# Nanobody substitutions against tenascin

Target, a segment of tenascin: MRLDAPSQIEVKDVTDTTALITWMPPSQPVDGFELTYGIKDVPGDRTTIDLTEDENQYSIGNLKPDTEYEVSLISRRGDMSSNPAKETFTTGLAAALEHHHHHH

Starting nanobody (VHH): QVQLVESGGGLVQPGGSLRLSCAASRSTSSFNFIGWYRQAPGKERESVASHQYGASPNYADSVKGRFTISRDNAKNTVYLQMNSLKPEDTAVYYCTTLLRGGAGASWGQGTQVTVSS

Backbone model:
């Protein structure tokens, strides 16, 4: 039996340097997930995170502003891996460092 | 909300060392991400060193082998050890964190590092 990929992958709360990834685990039992992200079309700049079966979200930092990223999520169980579920997102423009100042 | 206070900056000669500290108002074990950014006048803020939960530490190419990020969860403190400093390292250095499931980073007010040529 093939292992199903996570569904409903979404990229939420995107800022200039951060993003929140959410997903729905497959109904099949899994041992965990593998999350990979990096700048779109730049294959040498990838980060891979091993996640437990209980996780359905992950917060990413250290993103570059105004940059298109791709994210890929794979379910794993034993020797089996799913096909990747994929999404893209673009970070916001660089912001001035916040010190709780608001000026117009 | 997480309050962050950086310290340890100052004036140093080229080739010198500094250790920056970032004291956090919450346990650093709850951070999904810790990082150090820097910004020189007239330039964009850039990432210097970071650690994403579940990954190895990441460093800008310009600081690899010279800078080391670490944390001490017992002290709720994040560190940046900076060795072999160069004039181009001159900047305000900011600590930043992201809580698990957080919707945006918290930032400190920064500490000035000046490397005289």
């Amino acid at each position: 039996m093939r292992l199903d990929a996570p569904s409903q992958i979404e990229v939420k709360d995107v800022t200039d340097t951060t993003a929140l990834i959410t997903w729905m685990p497959p109904s099949q039992p899994v041992d965990g997930f593998e999350l990979t992200y990096g700048i779109k079309d730049v294959p040498g700049d990838r980060t891979t995170i091993d996640l437990t079966e209980d996780e359905n979200q992950y917060s990413i930092g250290n993103l570059k502003p105004d940059t298109e990223y791709e994210v890929s999520l794979i379910s794993r169980r034993g020797d089996m891996s799913s096909n990747p579920a994929k999404e893209t997102f673009t970070t916001g423009l660089a912001a001035a460092l916040e010190h709780h100042h608001h000026h117009h | 909300q997480v309050q962050l206070v950086e310290s340890g900056g100052g004036l140093v000669q080229p080739g010198g060392s500094l250790r920056l500290s970032c004291a956090a108002s919450r346990s650093t074990s709850s951070f999904n991400f810790i990082g150090w950014y820097r910004q020189a006048p007239g330039k964009e803020r850039e990432s210097v060193a970071s650690h994403q939960y579940g990954a190895s530490p990441n460093y800008a190419d310009s600081v690899k082998g010279r800078f080391t990020i670490s944390r001490d969860n017992a002290k709720n403190t994040v560190y940046l050890q900076m060795n072999s400093l160069k004039p181009e390292d001159t900047a305000v250095y900011y600590c930043t964190t992201l809580l698990r499931g957080g919707a945006g980073a918290s930032w400190g007010q920064g500490t000035q590092v000046t490397v005289s040529s």

The site centres on target Y58, S59 and I60, in a strand, and G61 and N62, in the following loop. Binder N32 (CDR1) and Q52 (CDR2) hydrogen-bond to this stretch's backbone, while binder F33 (CDR1) and L98 (CDR3) rest against it. Binder Y37, S47 and S50 hydrogen-bond to target N62, and binder R45 forms a salt bridge with target D16. Numbering is sequential along each chain, rather than by an antibody scheme.

All structures and outcomes here are computed predictions, not measurements, and real binding may differ. Each trial makes substitutions in the working design, the best nanobody so far, and is compared with it.

## Trial 1

F33→L/L98→Y is predicted to weaken binding and is not kept. Y98 retains the leucine's contacts and adds hydrogen bonds to the backbone of target S59 and G61, but the smaller L33 scarcely reaches target G61 and N62. Binder Q52 also trades target Y58 for target Y37. The lost packing may outweigh the new bonds.

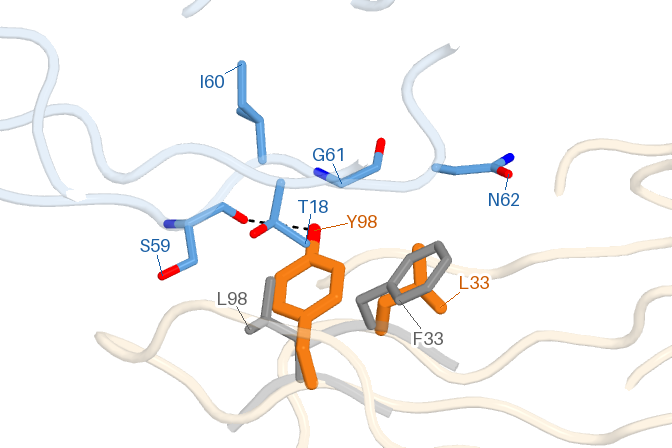
F33→L and L98→Y with target T18 and S59 to N62, showing old side chains in gray, new ones in orange and target residues in blue. Each close-up shows one of several predicted models, with close polar atoms joined by dashes; the discussion ignores those that don't recur across predictions.

## Trial 2

N32→F/F33→N comes out far behind in the prediction. The variant has no reliable placement, so its contacts are unknown. The swap plausibly removes both an amide's hydrogen bond to the target S59 backbone and a ring's packing against target G61 and N62.

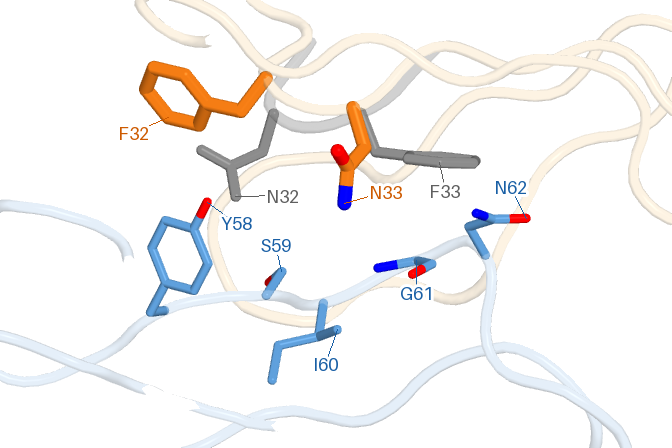
N32→F and F33→N, overlaid on the earlier design's pose, with target Y58 to N62.

## Trial 3

With N32→Y/N58→H, the nanobody is expected to be a much weaker binder. Its position on the target becomes uncertain. Binder N58 only grazes target N62, so replacing the hydrogen-bonding N32 with a bulky ring seems the likelier cause.

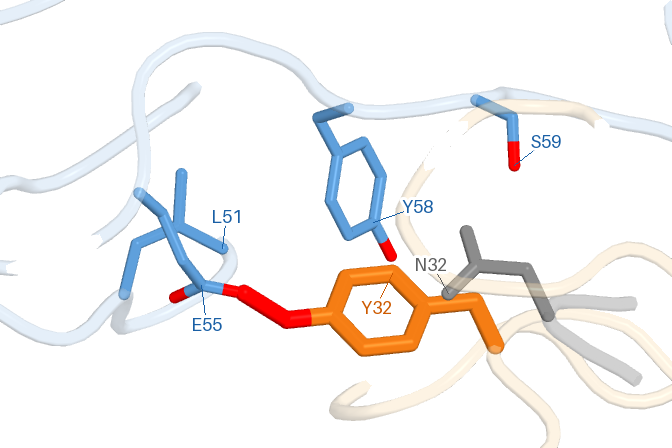
N32→Y with target L51, E55, Y58 and S59.

## Trial 4

N32→I/Q52→W is predicted to weaken binding sharply, and no dependable complex emerges. Both original amides bond to the target S59 backbone, and Q52 also bonds to target Y58 and G61. Isoleucine and a large indole probably cannot reproduce that network.

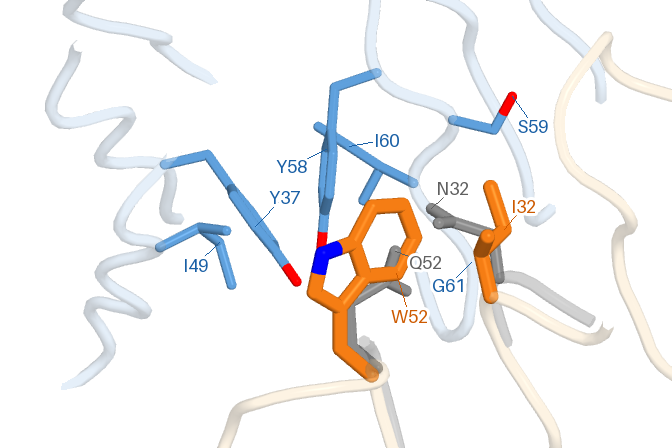
N32→I and Q52→W, overlaid on the earlier design's pose, with target Y37, I49 and Y58 to G61.

## Trial 5

G54→K/N58→V is predicted to strengthen binding and becomes the working design. Where glycine offers almost no contact, K54 in CDR2 lies against target I49, hydrogen-bonds to the target D50 backbone and forms a salt bridge with target E55. Binder V58 stays marginal, so the lysine's long, positively charged side chain may explain the gain, though it is not tested alone. Binder Y37, G101 and G102 lose hydrogen bonds along the way.

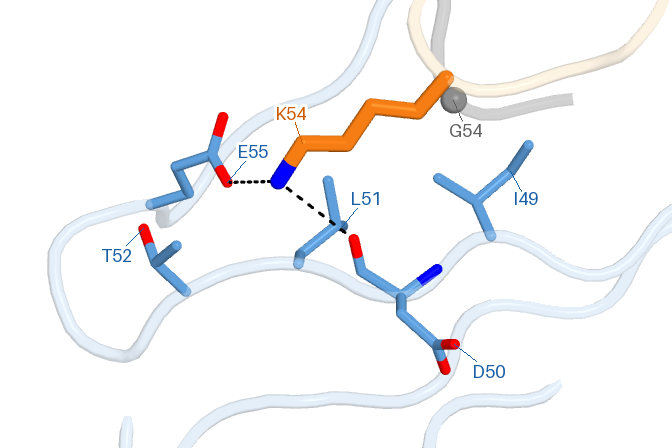
G54→K with target I49 to T52 and E55.

## Trial 6

N32→Q/L98→Y falls far behind the new working design in the prediction. It cannot be placed with confidence. Both positions meet target S59, N32 by hydrogen bonding and L98 by packing, and enlarging them together may crowd the strand.

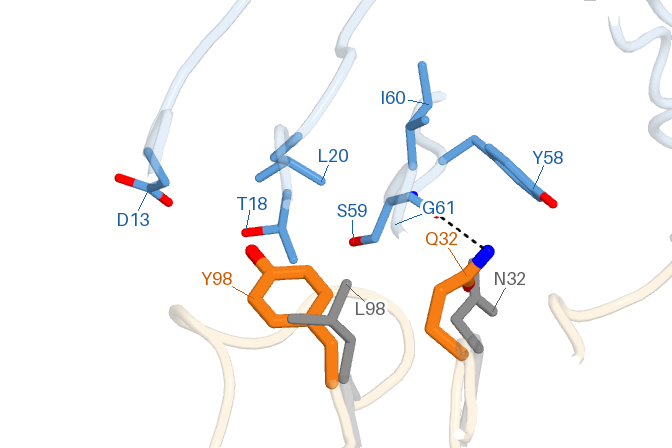
N32→Q and L98→Y with target D13, T18, L20 and Y58 to G61.

## Trial 7

N32→Q/K54→R is expected to give a much weaker binder. Q32 lies against target Y58 and S59 and bonds to the latter's backbone, but lacks the asparagine's bond to the serine side chain. R54 keeps the salt bridge with target E55 while losing target I49 and D50. This suggests that side-chain shape matters even when chemistry is conserved.

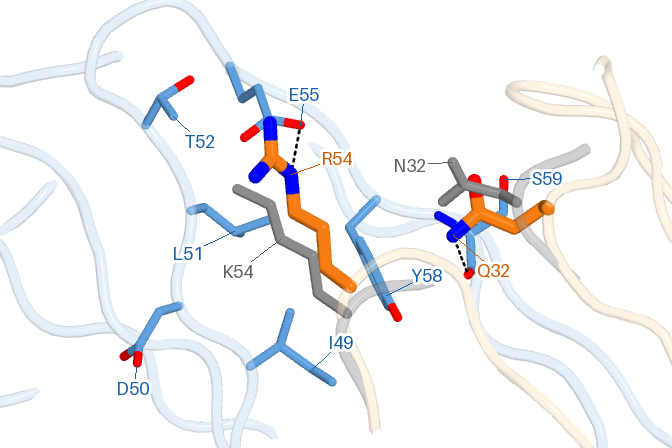
N32→Q and K54→R with target I49 to T52, E55, Y58 and S59.

## Trial 8

Y53→R/L98→Y is predicted to weaken binding greatly, leaving no trustworthy pose. In the working design, Y53 leans on target Y58, and L98 sits against target T18, S59 and I60. Disturbing either could be responsible, though L98→Y is also part of two earlier setbacks.

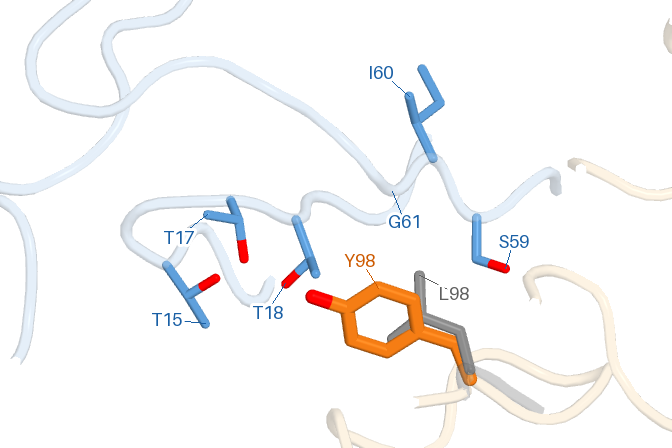
L98→Y, overlaid on the earlier design's pose, with target T15, T17, T18 and S59 to G61.

## Trial 9

K54→R/L98→Y comes out far behind in the prediction, with its contacts unresolved. Arginine may again miss the lysine's fit against target I49 and D50, and tyrosine may be too large for the leucine's place beside target T18 and I60.

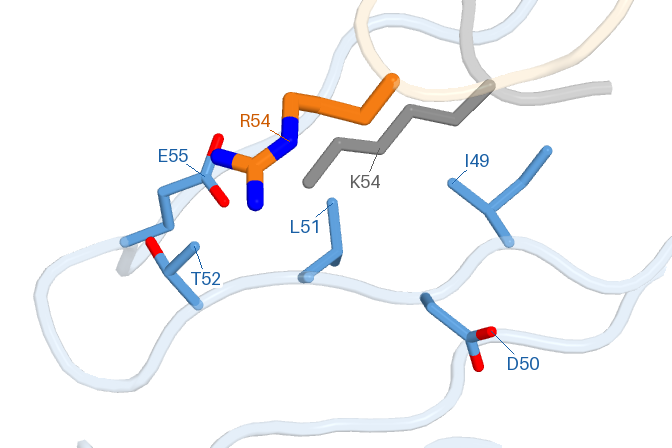
K54→R with target I49 to T52 and E55.

## Trial 10

Y53→N/G102→D comes out ahead in the prediction, and both substitutions are carried forward. N53 gives up the ring's packing on target Y58 but keeps its own backbone hydrogen bond to that residue. D102, like the glycine, hardly meets the target. Its CDR3 neighbour A103, however, gains a backbone hydrogen bond to target T18 and packing against target A19 and L20. The benefit may therefore be indirect, through a resettled CDR3.

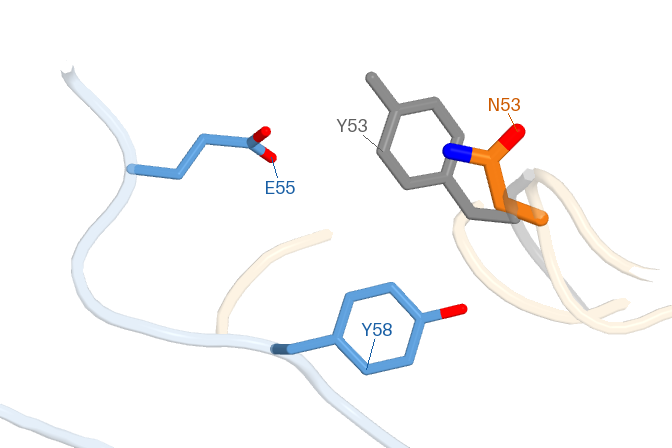
Y53→N with target E55 and Y58.

## Trial 11

A much weaker binder is expected from F33→W/S50→D. No convincing arrangement is found. F33 and S50 both touch target N62, and S50 hydrogen-bonds to it, so a larger ring or a partly buried charge may fit poorly around this loop.

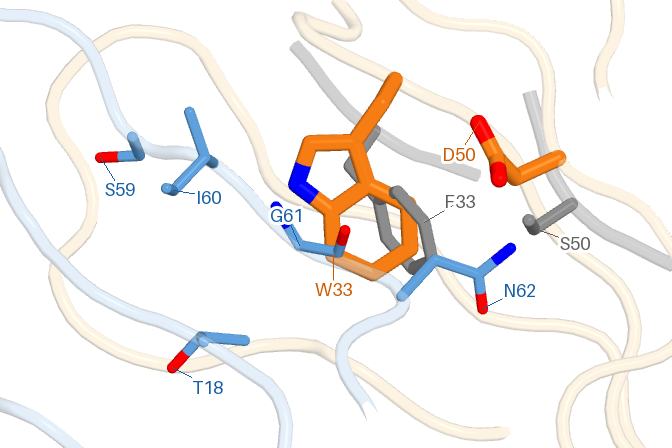
F33→W and S50→D with target T18 and S59 to N62.

## Trial 12

N32→H/V58→N is predicted to weaken binding severely, and the pose is uncertain. Binder position 58 merely regains its original, peripheral residue. Suspicion falls on the loss of N32, which now rests on target Y58 and bonds to both the backbone and side chain of target S59.

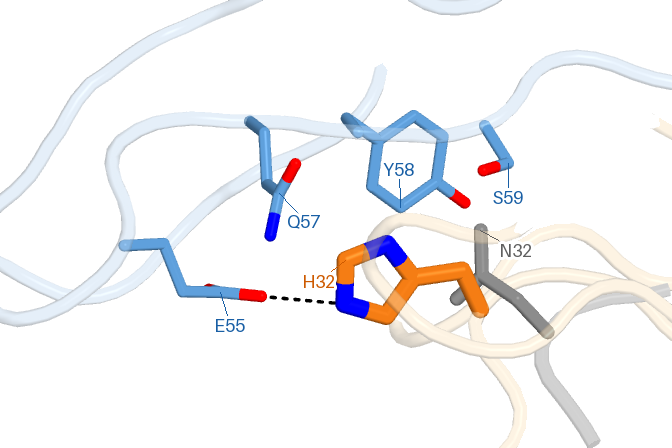
N32→H with target E55 and Q57 to S59.

## Trial 13

The prediction puts N32→V/S50→D far behind, without a reliable complex. Valine has no polar group to offer target S59, and aspartate cannot donate a hydrogen bond to target N62 as serine can. Either change could account for the result.

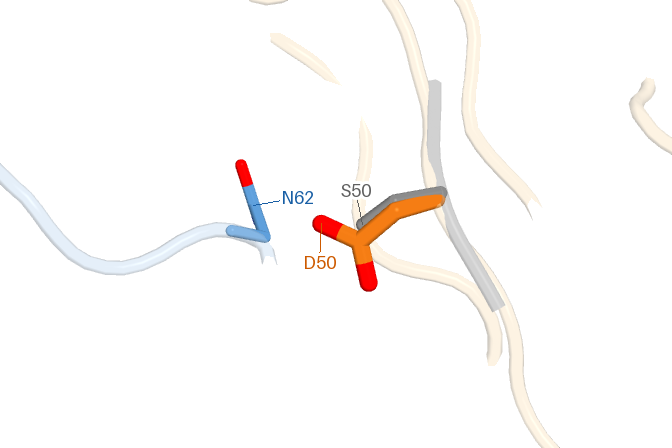
S50→D, overlaid on the earlier design's pose, with target N62.

## Trial 14

N53→Y/L98→P is expected to make a far weaker binder, and its placement is unresolved. Tyrosine at 53 is accommodated in earlier working designs, which points toward the proline. It may both reduce packing against target T18, S59 and I60 and distort the CDR3 backbone.

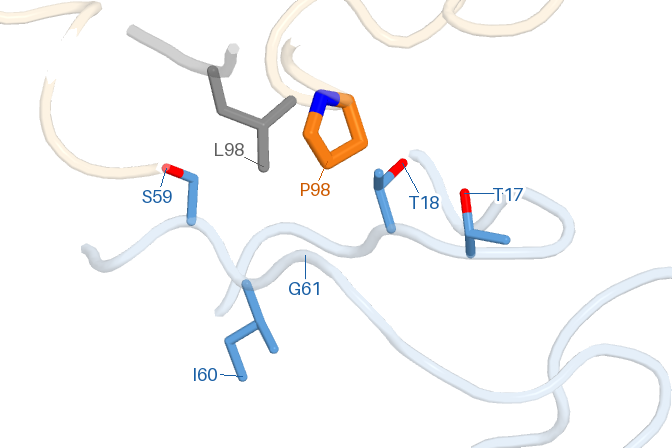
L98→P, overlaid on the earlier design's pose, with target T17, T18 and S59 to G61.

## Trial 15

A55→V/R100→Y is predicted to weaken binding by a wide margin. Both positions go from glancing to direct contact: V55 meets target T47 and I49, and Y100 hydrogen-bonds to target E55. Meanwhile, binder N32 and Q52 each lose a hydrogen bond to target S59, and binder L98 leaves target I60. Gains at the rim appear to come at the centre's expense.

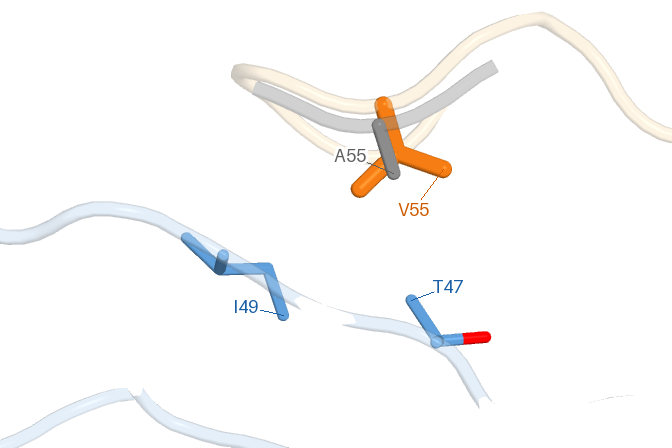
A55→V with target T47 and I49.

## Trial 16

N53→R/G101→Y is expected to yield a stronger binder and is adopted. R53 keeps the backbone hydrogen bond to target Y58 and adds a salt bridge with target E55. Y101 settles against target Q57, which glycine only brushes, and binder R100 gains a backbone-to-backbone hydrogen bond with target S59. Either substitution may contribute. Since arginine is accommodated at 53 here, L98→Y looks the likelier problem in trial 8.

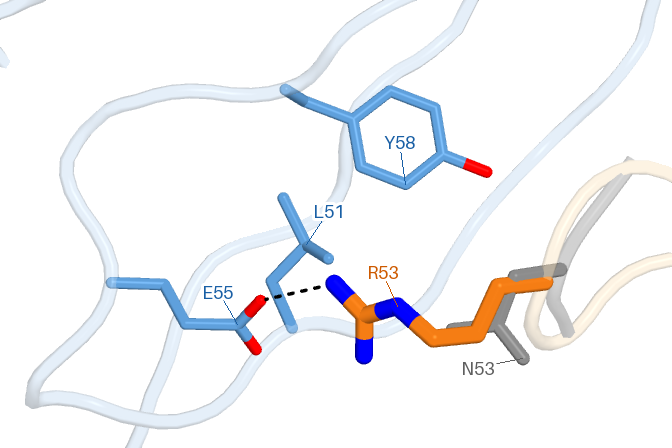
N53→R with target L51, E55 and Y58.

## The resulting design

Best design overall: QVQLVESGGGLVQPGGSLRLSCAASRSTSSFNFIGWYRQAPGKERESVASHQRKASPVYADSVKGRFTISRDNAKNTVYLQMNSLKPEDTAVYYCTTLLRYDAGASWGQGTQVTVSS

It carries Y53→R/G54→K/N58→V/G101→Y/G102→D, accumulated in trials 5, 10 and 16. It is expected to be a much stronger binder than the starting nanobody, and its interface is modelled with confidence.

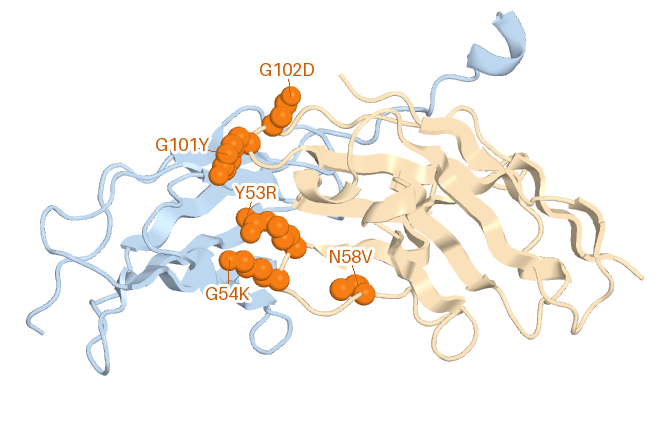
The whole final complex, with the target in pale blue, the binder in pale orange and side chains that differ from the start as orange spheres.

## What this target wants from a binder

The predictions favor an intact hydrogen-bond network along target Y58 to N62. The binder supplies it through a short amide at 32, a longer amide at 52, small hydroxyls at 47 and 50, and the CDR3 backbone beside target S59. Packing comes from a phenyl ring at 33, against target G61 and N62, and a leucine at 98, against target T18, S59 and I60. Binder R45 retains its salt bridge with target D16.

Around that core, the predictions favor positive side chains near target E55: arginine at 53 and lysine at 54, the latter also covering target I49. In CDR3, the best design places an aromatic residue at 101 against target Q57 and a small alanine at 103 against target D13, A19 and L20.

The predictions argue against replacing binder N32, F33, Q52 or L98, placing aspartate at 50, exchanging K54 for arginine, or adding rim contacts that cost bonds to target S59. Because every trial changes two residues, these preferences are inferred from pairs, and none is established for a single substitution.